The target is a DUF1801 domain-containing protein from Pseudomonadota.

Target sequence: MAAKSIEHWLEDIRLLNEEGHSLAVALRALLQRQFQPLEEEIKYGGLLFASGPHFCGVFVYRQHVSLEFGHGAAIADALGLLEGSGKLRRHLKLRSLDDIASKQVAHYLALGLAAAQSAEGPP

Starting minibinder: MENMTEEQKKAYEEIEKMTRKELLEFLKEVMDKMDKLDSSESLDKPSGLFAIYSFITMVLLKKQ

Predicted structure:
């Protein structure tokens, strides 16, 4: 069910933004390697990820991919790469596969999960 | 989203009636506009292009 919806979403994304599709596939693979357990679902037009709490989402637009952190404002952003002026949300804009390394995505994913865990409190 | 405007309701009704081809073409236009915005918006402010983007993608999944 959920896996089938993700595949359909990826098919549509490929028709609309080939580079963004490649980014979404690469980000999904990175998240699957970096976090266990990992849950995935399509919501709000993006691919959302949870490991316990939901902590990030991948949204594909026409010329970039936005990696959104629902608790991004709580991230201690020493590198200063997060963008956005929302009350809680911050994001990284990704325009090519090279940006996954150059914008320290794995680092921010770990911080994003930690921020989400702190917001939910202990189980 | 209890308090949608009349314009929003009409837009959502029109989107639901679209074919997949029409939805993909419309989504492409909405995605172009999203490139120019601060994408860190919450659902508590769904009255912008993000709400339309989200709804189109949901309708596309239903029409698979």
């Amino acid at each position: 069910m959920a896996a089938k919806s993700i595949e359909h979403w990826l098919e549509d994304i490929r028709l609309l933004n080939e580079e963004g599709h490649s980014l979404a596939v690469a980000l999904r693979a990175l998240l699957q390697r970096q976090f266990q357990p990992l849950e995935e679902e399509i919501k709000y037009g993006g691919l959302l990820f949870a490991s316990g709490p939901h902590f990030c989402g991948v949204f594909v637009y026409r010329q970039h991919v936005s990696l959104e952190f629902g608790h991004g404002a709580a991230i201690a952003d020493a590198l200063g790469l997060l963008e956005g002026s929302g009350k809680l949300r911050r994001h990284l804009k990704l325009r090519s596969l090279d940006d996954i390394a150059s914008k320290q995505v794995a680092h921010y994913l770990a911080l994003g999960l930690a921020a989400a865990q702190s917001a939910e409190g202990p189980p | 989203m209890e308090n949608m405007t009349e314009e929003q309701k009409k837009a959502y009704e029109e989107i639901e009636k679209m074919t997949r081809k029409e939805l993909l073409e419309f989504l492409k236009e909405v995605m172009d506009k999203m490139d120019k915005l601060d994408s860190s918006e919450s659902l508590d402010k769904p009255s912008g292009l993000f709400a339309i983007y989200s709804f189109i993608t949901m309708v596309l999944l239903k029409k698979q």

All structures and binding outcomes here are computed predictions, not laboratory measurements.

## Mutant 1

Q: Does the binder bind the target better with S40H, E41Q and S54L?

A: No, predicted binding is far worse, so the starting design remains the baseline. Ser40, in the binder's third helix, hydrogen-bonds to target Glu68 and His91; histidine instead rests against target Tyr61 in a shifted pose. Leu54 loses serine's bond to the backbone of target Tyr44, while position 41 has no stable contact either way. The lost bonds may matter, but no replacement is isolated.

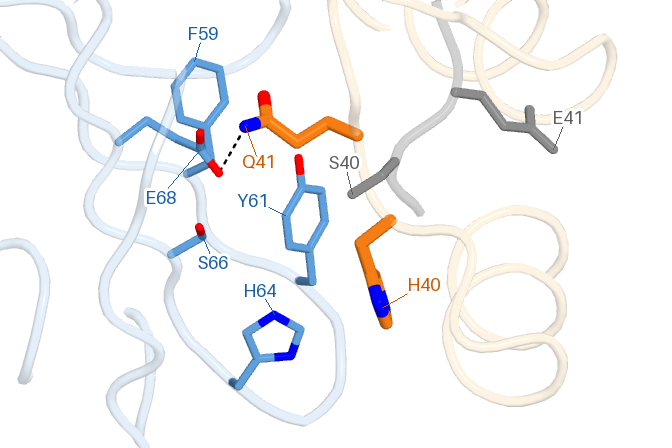
S40H and E41Q near target Tyr61 and Glu68, with the old binder overlaid on the new pose (old side chains gray, new orange, target residues blue). These views use one predicted model apiece and draw its polar contacts as dashes; the description keeps to bonds found in a majority of the models.

## Mutant 2

Q: Is it true that Q64N would leave binding unaffected?

A: Yes, predicted binding is essentially unaffected, and the baseline stays. At the binder's C-terminus, the shorter asparagine still touches target His8 but loses the hydrogen bond to target Asp12, which appears dispensable.

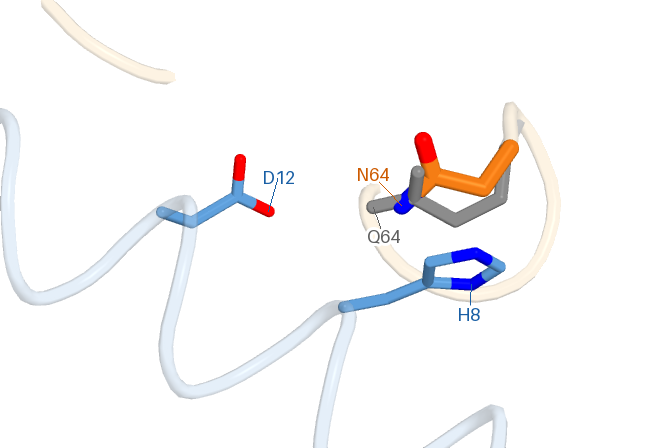
Q64N beside target His8 and Asp12.

## Mutant 3

Q: Any binding penalty from L27Y, K28E and S40F?

A: Yes, a large predicted penalty. In the baseline, second-helix Leu27 and Lys28 lie against target Leu16, and Ser40 makes hydrogen bonds that a phenylalanine side chain cannot. The mutant cannot be placed reliably, so its contacts offer no explanation.

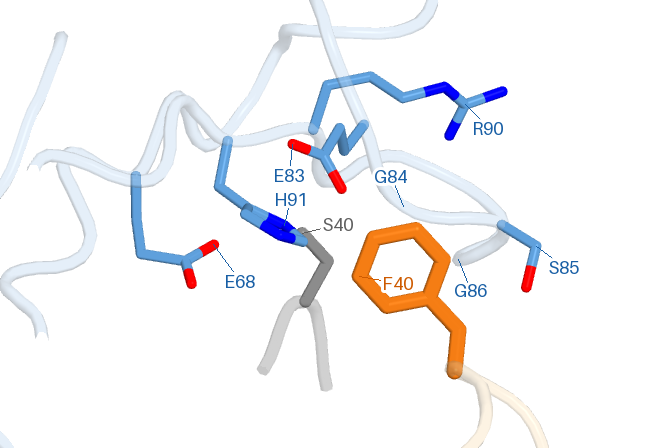
S40F overlaid on the earlier pose, near target Glu68, Arg90 and His91.

## Mutant 4

Q: After L24Q, how well does this binder bind?

A: About as well as before, by prediction, and the baseline stands. Second-helix Leu24 sits against target Asp12 and Leu16, which the polar glutamine only grazes. Close packing here seems optional.

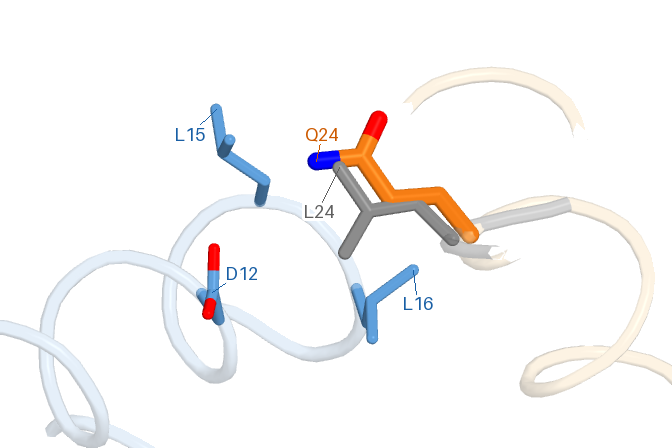
L24Q with target Asp12, Leu15 and Leu16.

## Mutant 5

Q: Would D32Q, L37M and D38Y hurt how this binder sticks to the target?

A: No, no real effect is predicted, and none is kept. Gln32 preserves contact with target Arg62, while loop position 37 has little contact to lose. Tyr38 trades aspartate's hydrogen bonds to target Ser85 for packing against target His91, possibly an even exchange.

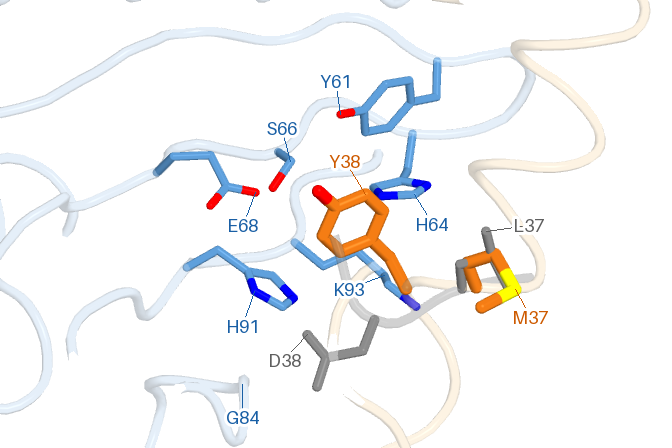
D38Y and L37M near target Gly84, His91 and Lys93.

## Mutant 6

Q: Does the binder bind better with L24I, M31V and L61V?

A: No, it is predicted to bind far worse. In the baseline, second-helix Met31 reaches target Leu16, Val60, Tyr61 and Arg62, and fourth-helix Leu61 meets target Ser5, His8, Trp9 and Ile42. Valine may be too short, and all three replacements are beta-branched, which helices tend to disfavor. Without a reliable pose, the cause remains uncertain.

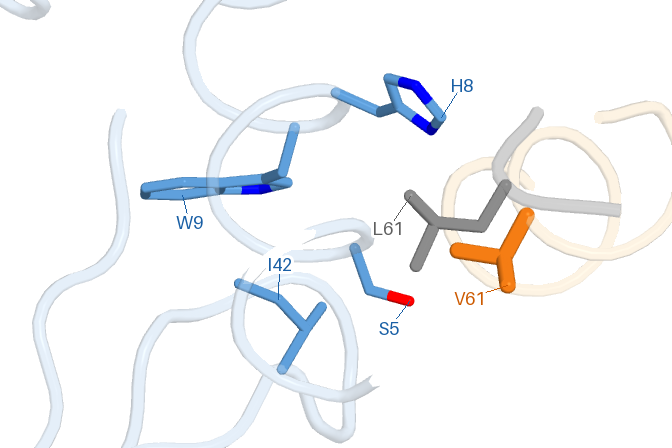
L61V overlaid on the earlier pose, with target Ser5, His8, Trp9 and Ile42.

## Mutant 7

Q: Is it true that M31E, M34I and L60Y would leave binding unaffected?

A: No, predicted binding drops sharply. The binder docks differently, with Glu31 leaving target Leu16 and Val60 to hydrogen-bond with target Gln63 and His64. Ile34 still meets target Tyr61, and Tyr60 has no lasting contact. A charge at the largely nonpolar site of Met31 is a plausible cause, though not an isolated one.

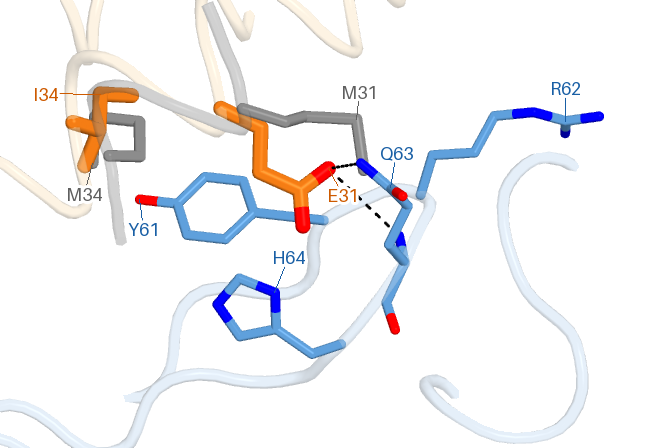
M31E and M34I near target Tyr61, Gln63 and His64, with the old binder overlaid on the new pose.

## Mutant 8

Q: Any binding penalty from E41K, M58A and Q64H?

A: None; the prediction is a bonus, and all three replacements enter the baseline. The binder's His64 stays against target His8 and hydrogen-bonds to target Glu11 instead of Asp12. Lys41 brushes target Ser85 and Gly86, nearby binder Asp44 gains contact with target Lys87, and position 58 remains without stable contact. The credit cannot be assigned to any one replacement.

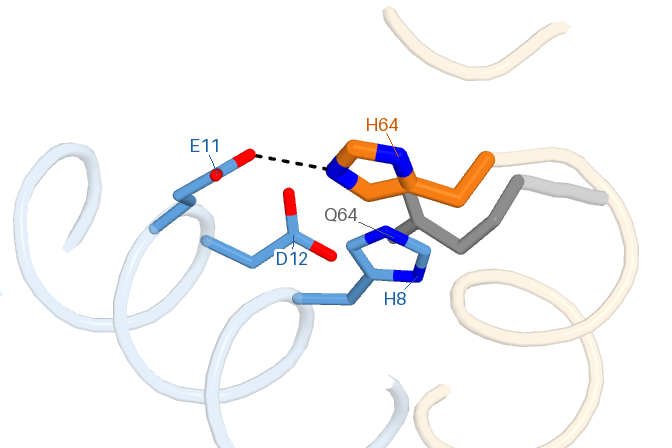
Q64H with target His8, Glu11 and Asp12.

## Mutant 9

Q: After L60F, how well does this binder bind?

A: Far less well, according to the prediction. Fourth-helix Leu60 hardly reaches target Asp12, whereas phenylalanine presses against it. Binder Leu24, Met31 and Phe50 lose contact with target Asp12, Val60 and Phe59, respectively, suggesting that the bulky ring disturbs the wider fit.

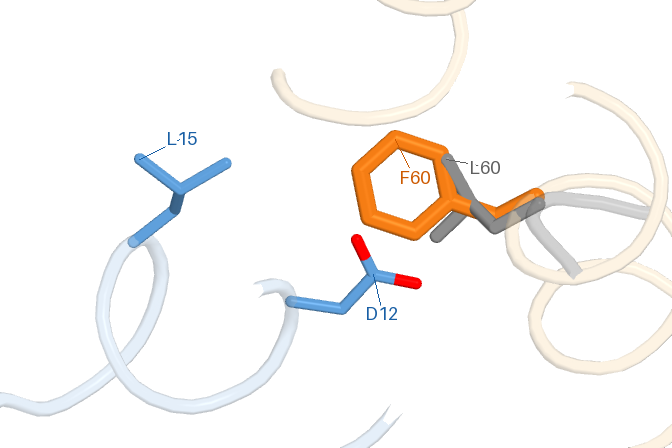
L60F beside target Asp12 and Leu15.

## Mutant 10

Q: Would R20H, S40E and D44Q hurt how this binder sticks?

A: Yes, they are predicted to hurt badly. His20 makes a hydrogen bond to target Asp12 in place of arginine's salt bridge. In the third helix, Glu40 and Gln44 lose all stable contact, including Asp44's salt bridge to target Arg89. Glutamate may be too large for serine's site and repelled by target Glu68, although any of the three could contribute.

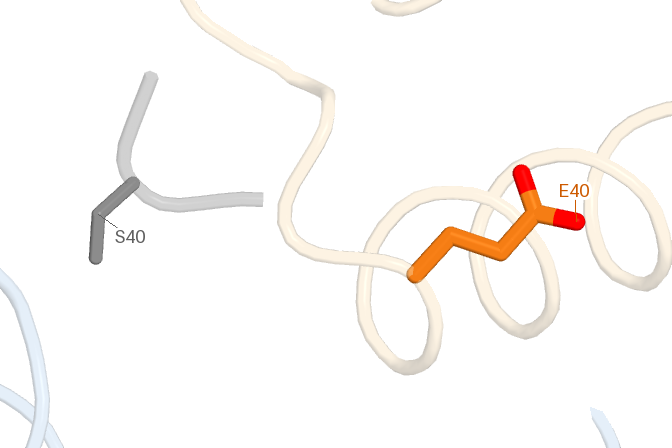
S40E, with the old binder overlaid on the new pose and no target residue close enough to draw.

## Mutant 11

Q: Does the binder bind better with M34P, S54Y and H64Q?

A: No, computed binding is far worse. Pro34 still touches target Tyr61 but may distort the second helix, since neighboring Asp35 loses its bonds to the backbone of target Arg62 and Gln63. Tyr54 also loses the bond to target Tyr44, and Gln64 the bond to target Glu11, so the blame may be shared.

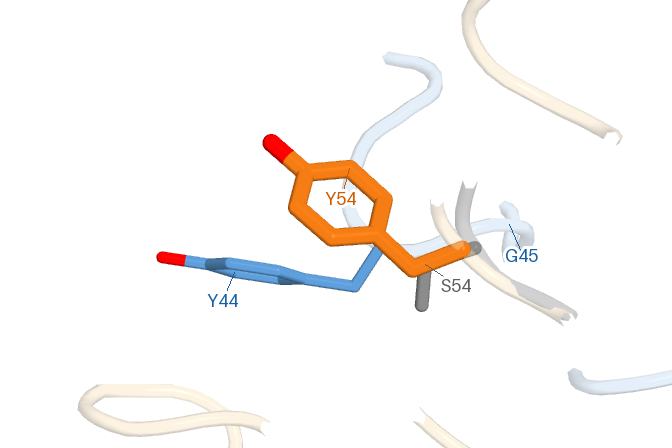
S54Y beside target Tyr44 and Gly45.

## Mutant 12

Q: Is it true that L24M would leave binding unaffected?

A: Yes, predicted binding is about the same, so the baseline keeps Leu24. Methionine retains contact with target Asp12 and Leu16 and adds Leu15, while binder Asp44 loses some packing. As with glutamine, this position appears tolerant.

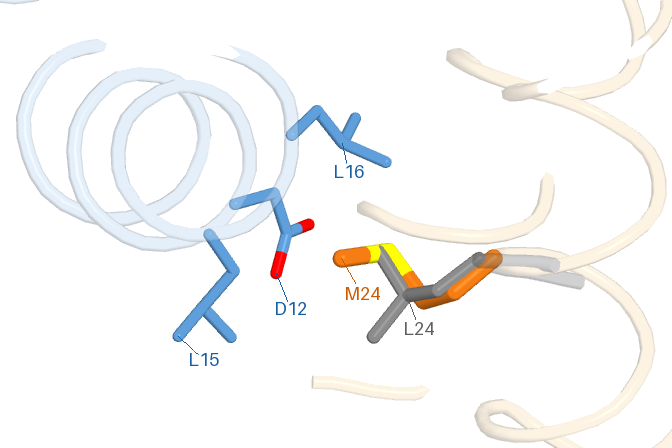
L24M with target Asp12, Leu15 and Leu16.

## Mutant 13

Q: Any binding penalty from L43I?

A: None is predicted, and no bonus either, so leucine stays. In the third helix, isoleucine still meets target Glu68 and Arg89 but misses Phe59. A similarly sized nonpolar side chain seems sufficient, even though binder Ser40 loses some bonds.

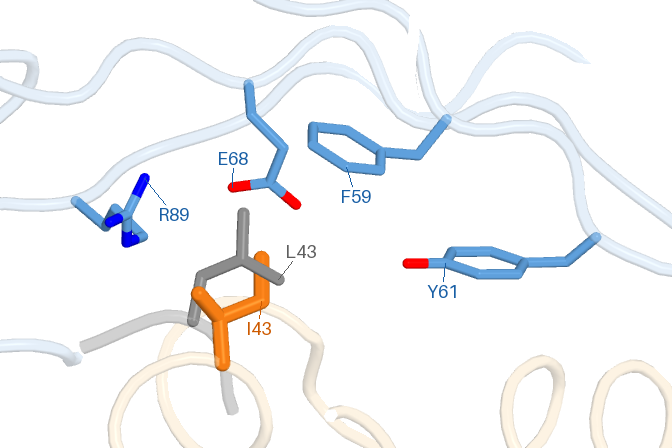
L43I with target Phe59, Glu68 and Arg89.

## Mutant 14

Q: After S39N, how well does this binder bind?

A: Less well, by prediction. Ser39, at the start of the third helix, hydrogen-bonds to target Ser66 and Glu68. Asparagine holds no stable contact, and binder Asp38 lets go of target Gly84 and Ser85. The larger amide probably fits poorly where the small hydroxyl sits.

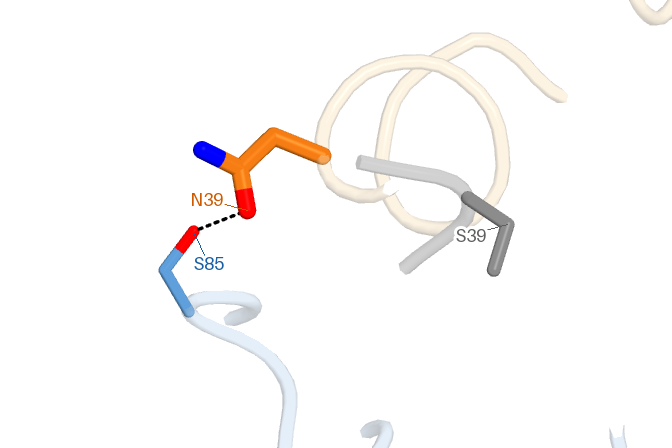
S39N with target Ser85, the old binder overlaid on the new pose.

## Mutant 15

Q: Would F50T hurt how this binder sticks?

A: No, no real effect is expected, and the baseline is unchanged. Fourth-helix Phe50 lies against target Tyr44 and Phe59, while threonine holds neither, and binder Ser54 loses its bond to the target backbone. The contacts do not explain why these losses are tolerated.

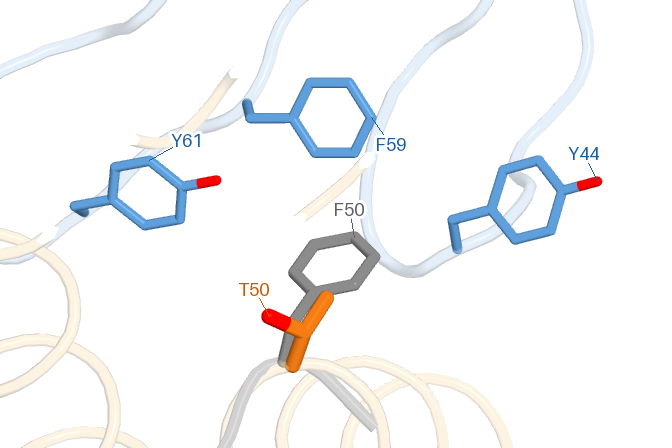
F50T with target Tyr44, Phe59 and Tyr61.

## Mutant 16

Q: Does the binder bind better with D32E?

A: Yes, predicted binding is better, and Glu32 joins the baseline. Either acid at this second-helix position forms a salt bridge with target Arg62. Glutamate's extra reach may let the neighbors settle more favorably: binder Asp35 gains packing against target His64, and binder Ser39 bonds to target Tyr61 instead of Ser66.

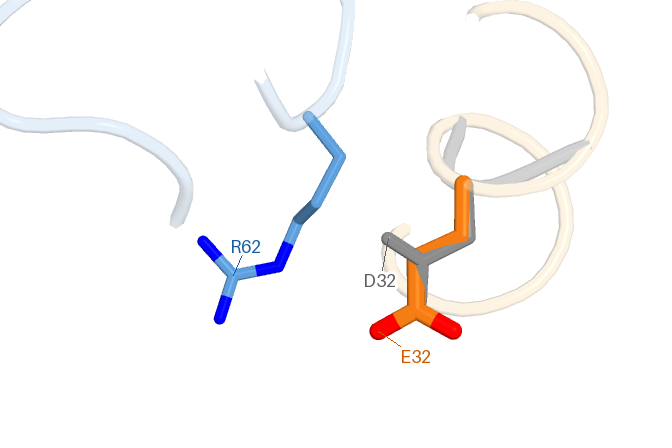
D32E beside target Arg62.

## Mutant 17

Q: Is it true that K28E, E32D and S40T would leave binding unaffected?

A: No, predicted binding drops. Glu28 turns a like-charge pairing with target Arg62 into a salt bridge, but Asp32 loses its own bridge and undoes the previous gain. Thr40 retains none of serine's contacts, hinting that even an added methyl crowds this site, though its effect is not isolated.

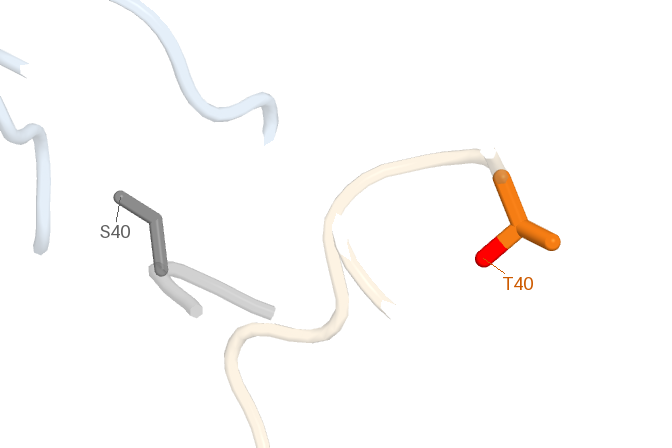
S40T, with the old binder overlaid on the new pose and no target residue near enough to show.

## Mutant 18

Q: Any binding penalty from D35N?

A: Yes, a large one is predicted. Like aspartate, second-helix Asn35 hydrogen-bonds to target His64 and the backbone of target Arg62 and Gln63, so the contacts explain little. The negative charge may be what counts, strengthening those bonds and complementing target Arg62.

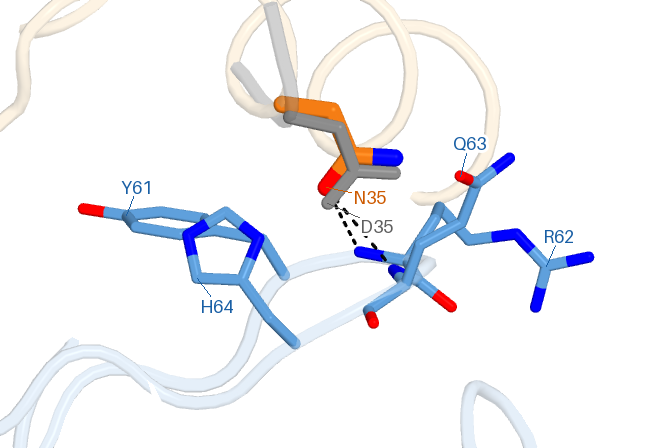
D35N with target Arg62, Gln63 and His64.

## Mutant 19

Q: After D44E, how well does this binder bind?

A: About as well as before in the prediction, so Asp44 stays. In the third helix, glutamate gives up the salt bridge to target Arg89 but adds bonds to the backbone of target Leu88 and Arg89, apparently a balanced trade.

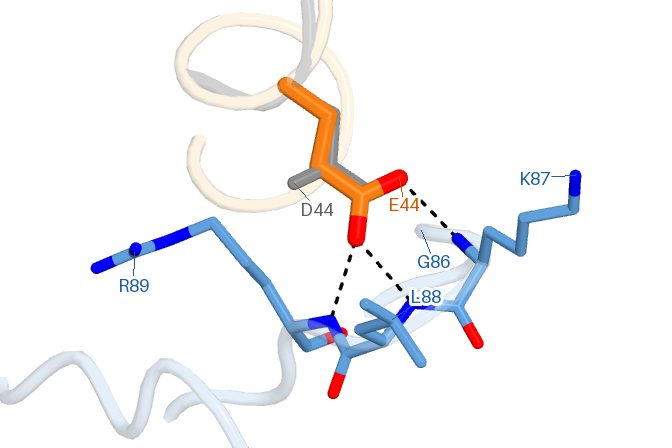
D44E with target Gly86, Lys87, Leu88 and Arg89.

## What this target wants

The best design carries D32E, E41K, M58A and Q64H. It is predicted to bind far better than the start, with a confidently modelled interface.

Final sequence: MENMTEEQKKAYEEIEKMTRKELLEFLKEVMEKMDKLDSSKSLDKPSGLFAIYSFITAVLLKKH

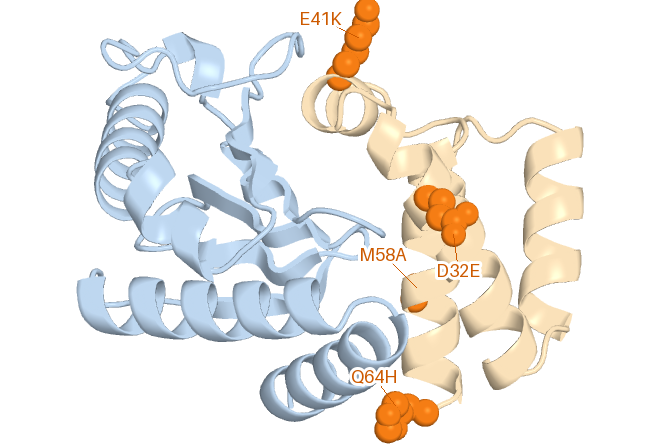
The final complex, with the target pale blue, the binder pale orange and side chains that differ from the start as orange spheres.

The predictions favor acidic side chains facing the target loop from Arg62 to His64: aspartate at binder position 35 and glutamate at 32, each supported by a single replacement. Near target Glu68, they favor small hydroxyls at binder positions 39 and 40. Every mutant that replaces Ser40 fares worse, although each also carries other changes.

More tentatively, they favor keeping the binder's nonpolar Met31 and Leu61, an acid at 44 beside target Arg89, and the binder's Lys41, Ala58 and His64 as a set. Binder positions 24, 43 and 50 tolerate the single replacements tried.

On the binder, the predictions argue against neutralizing Asp35, enlarging Ser39 or placing phenylalanine at 60 and, less certainly, against bulk at 40, a charge at 31 or proline at 34.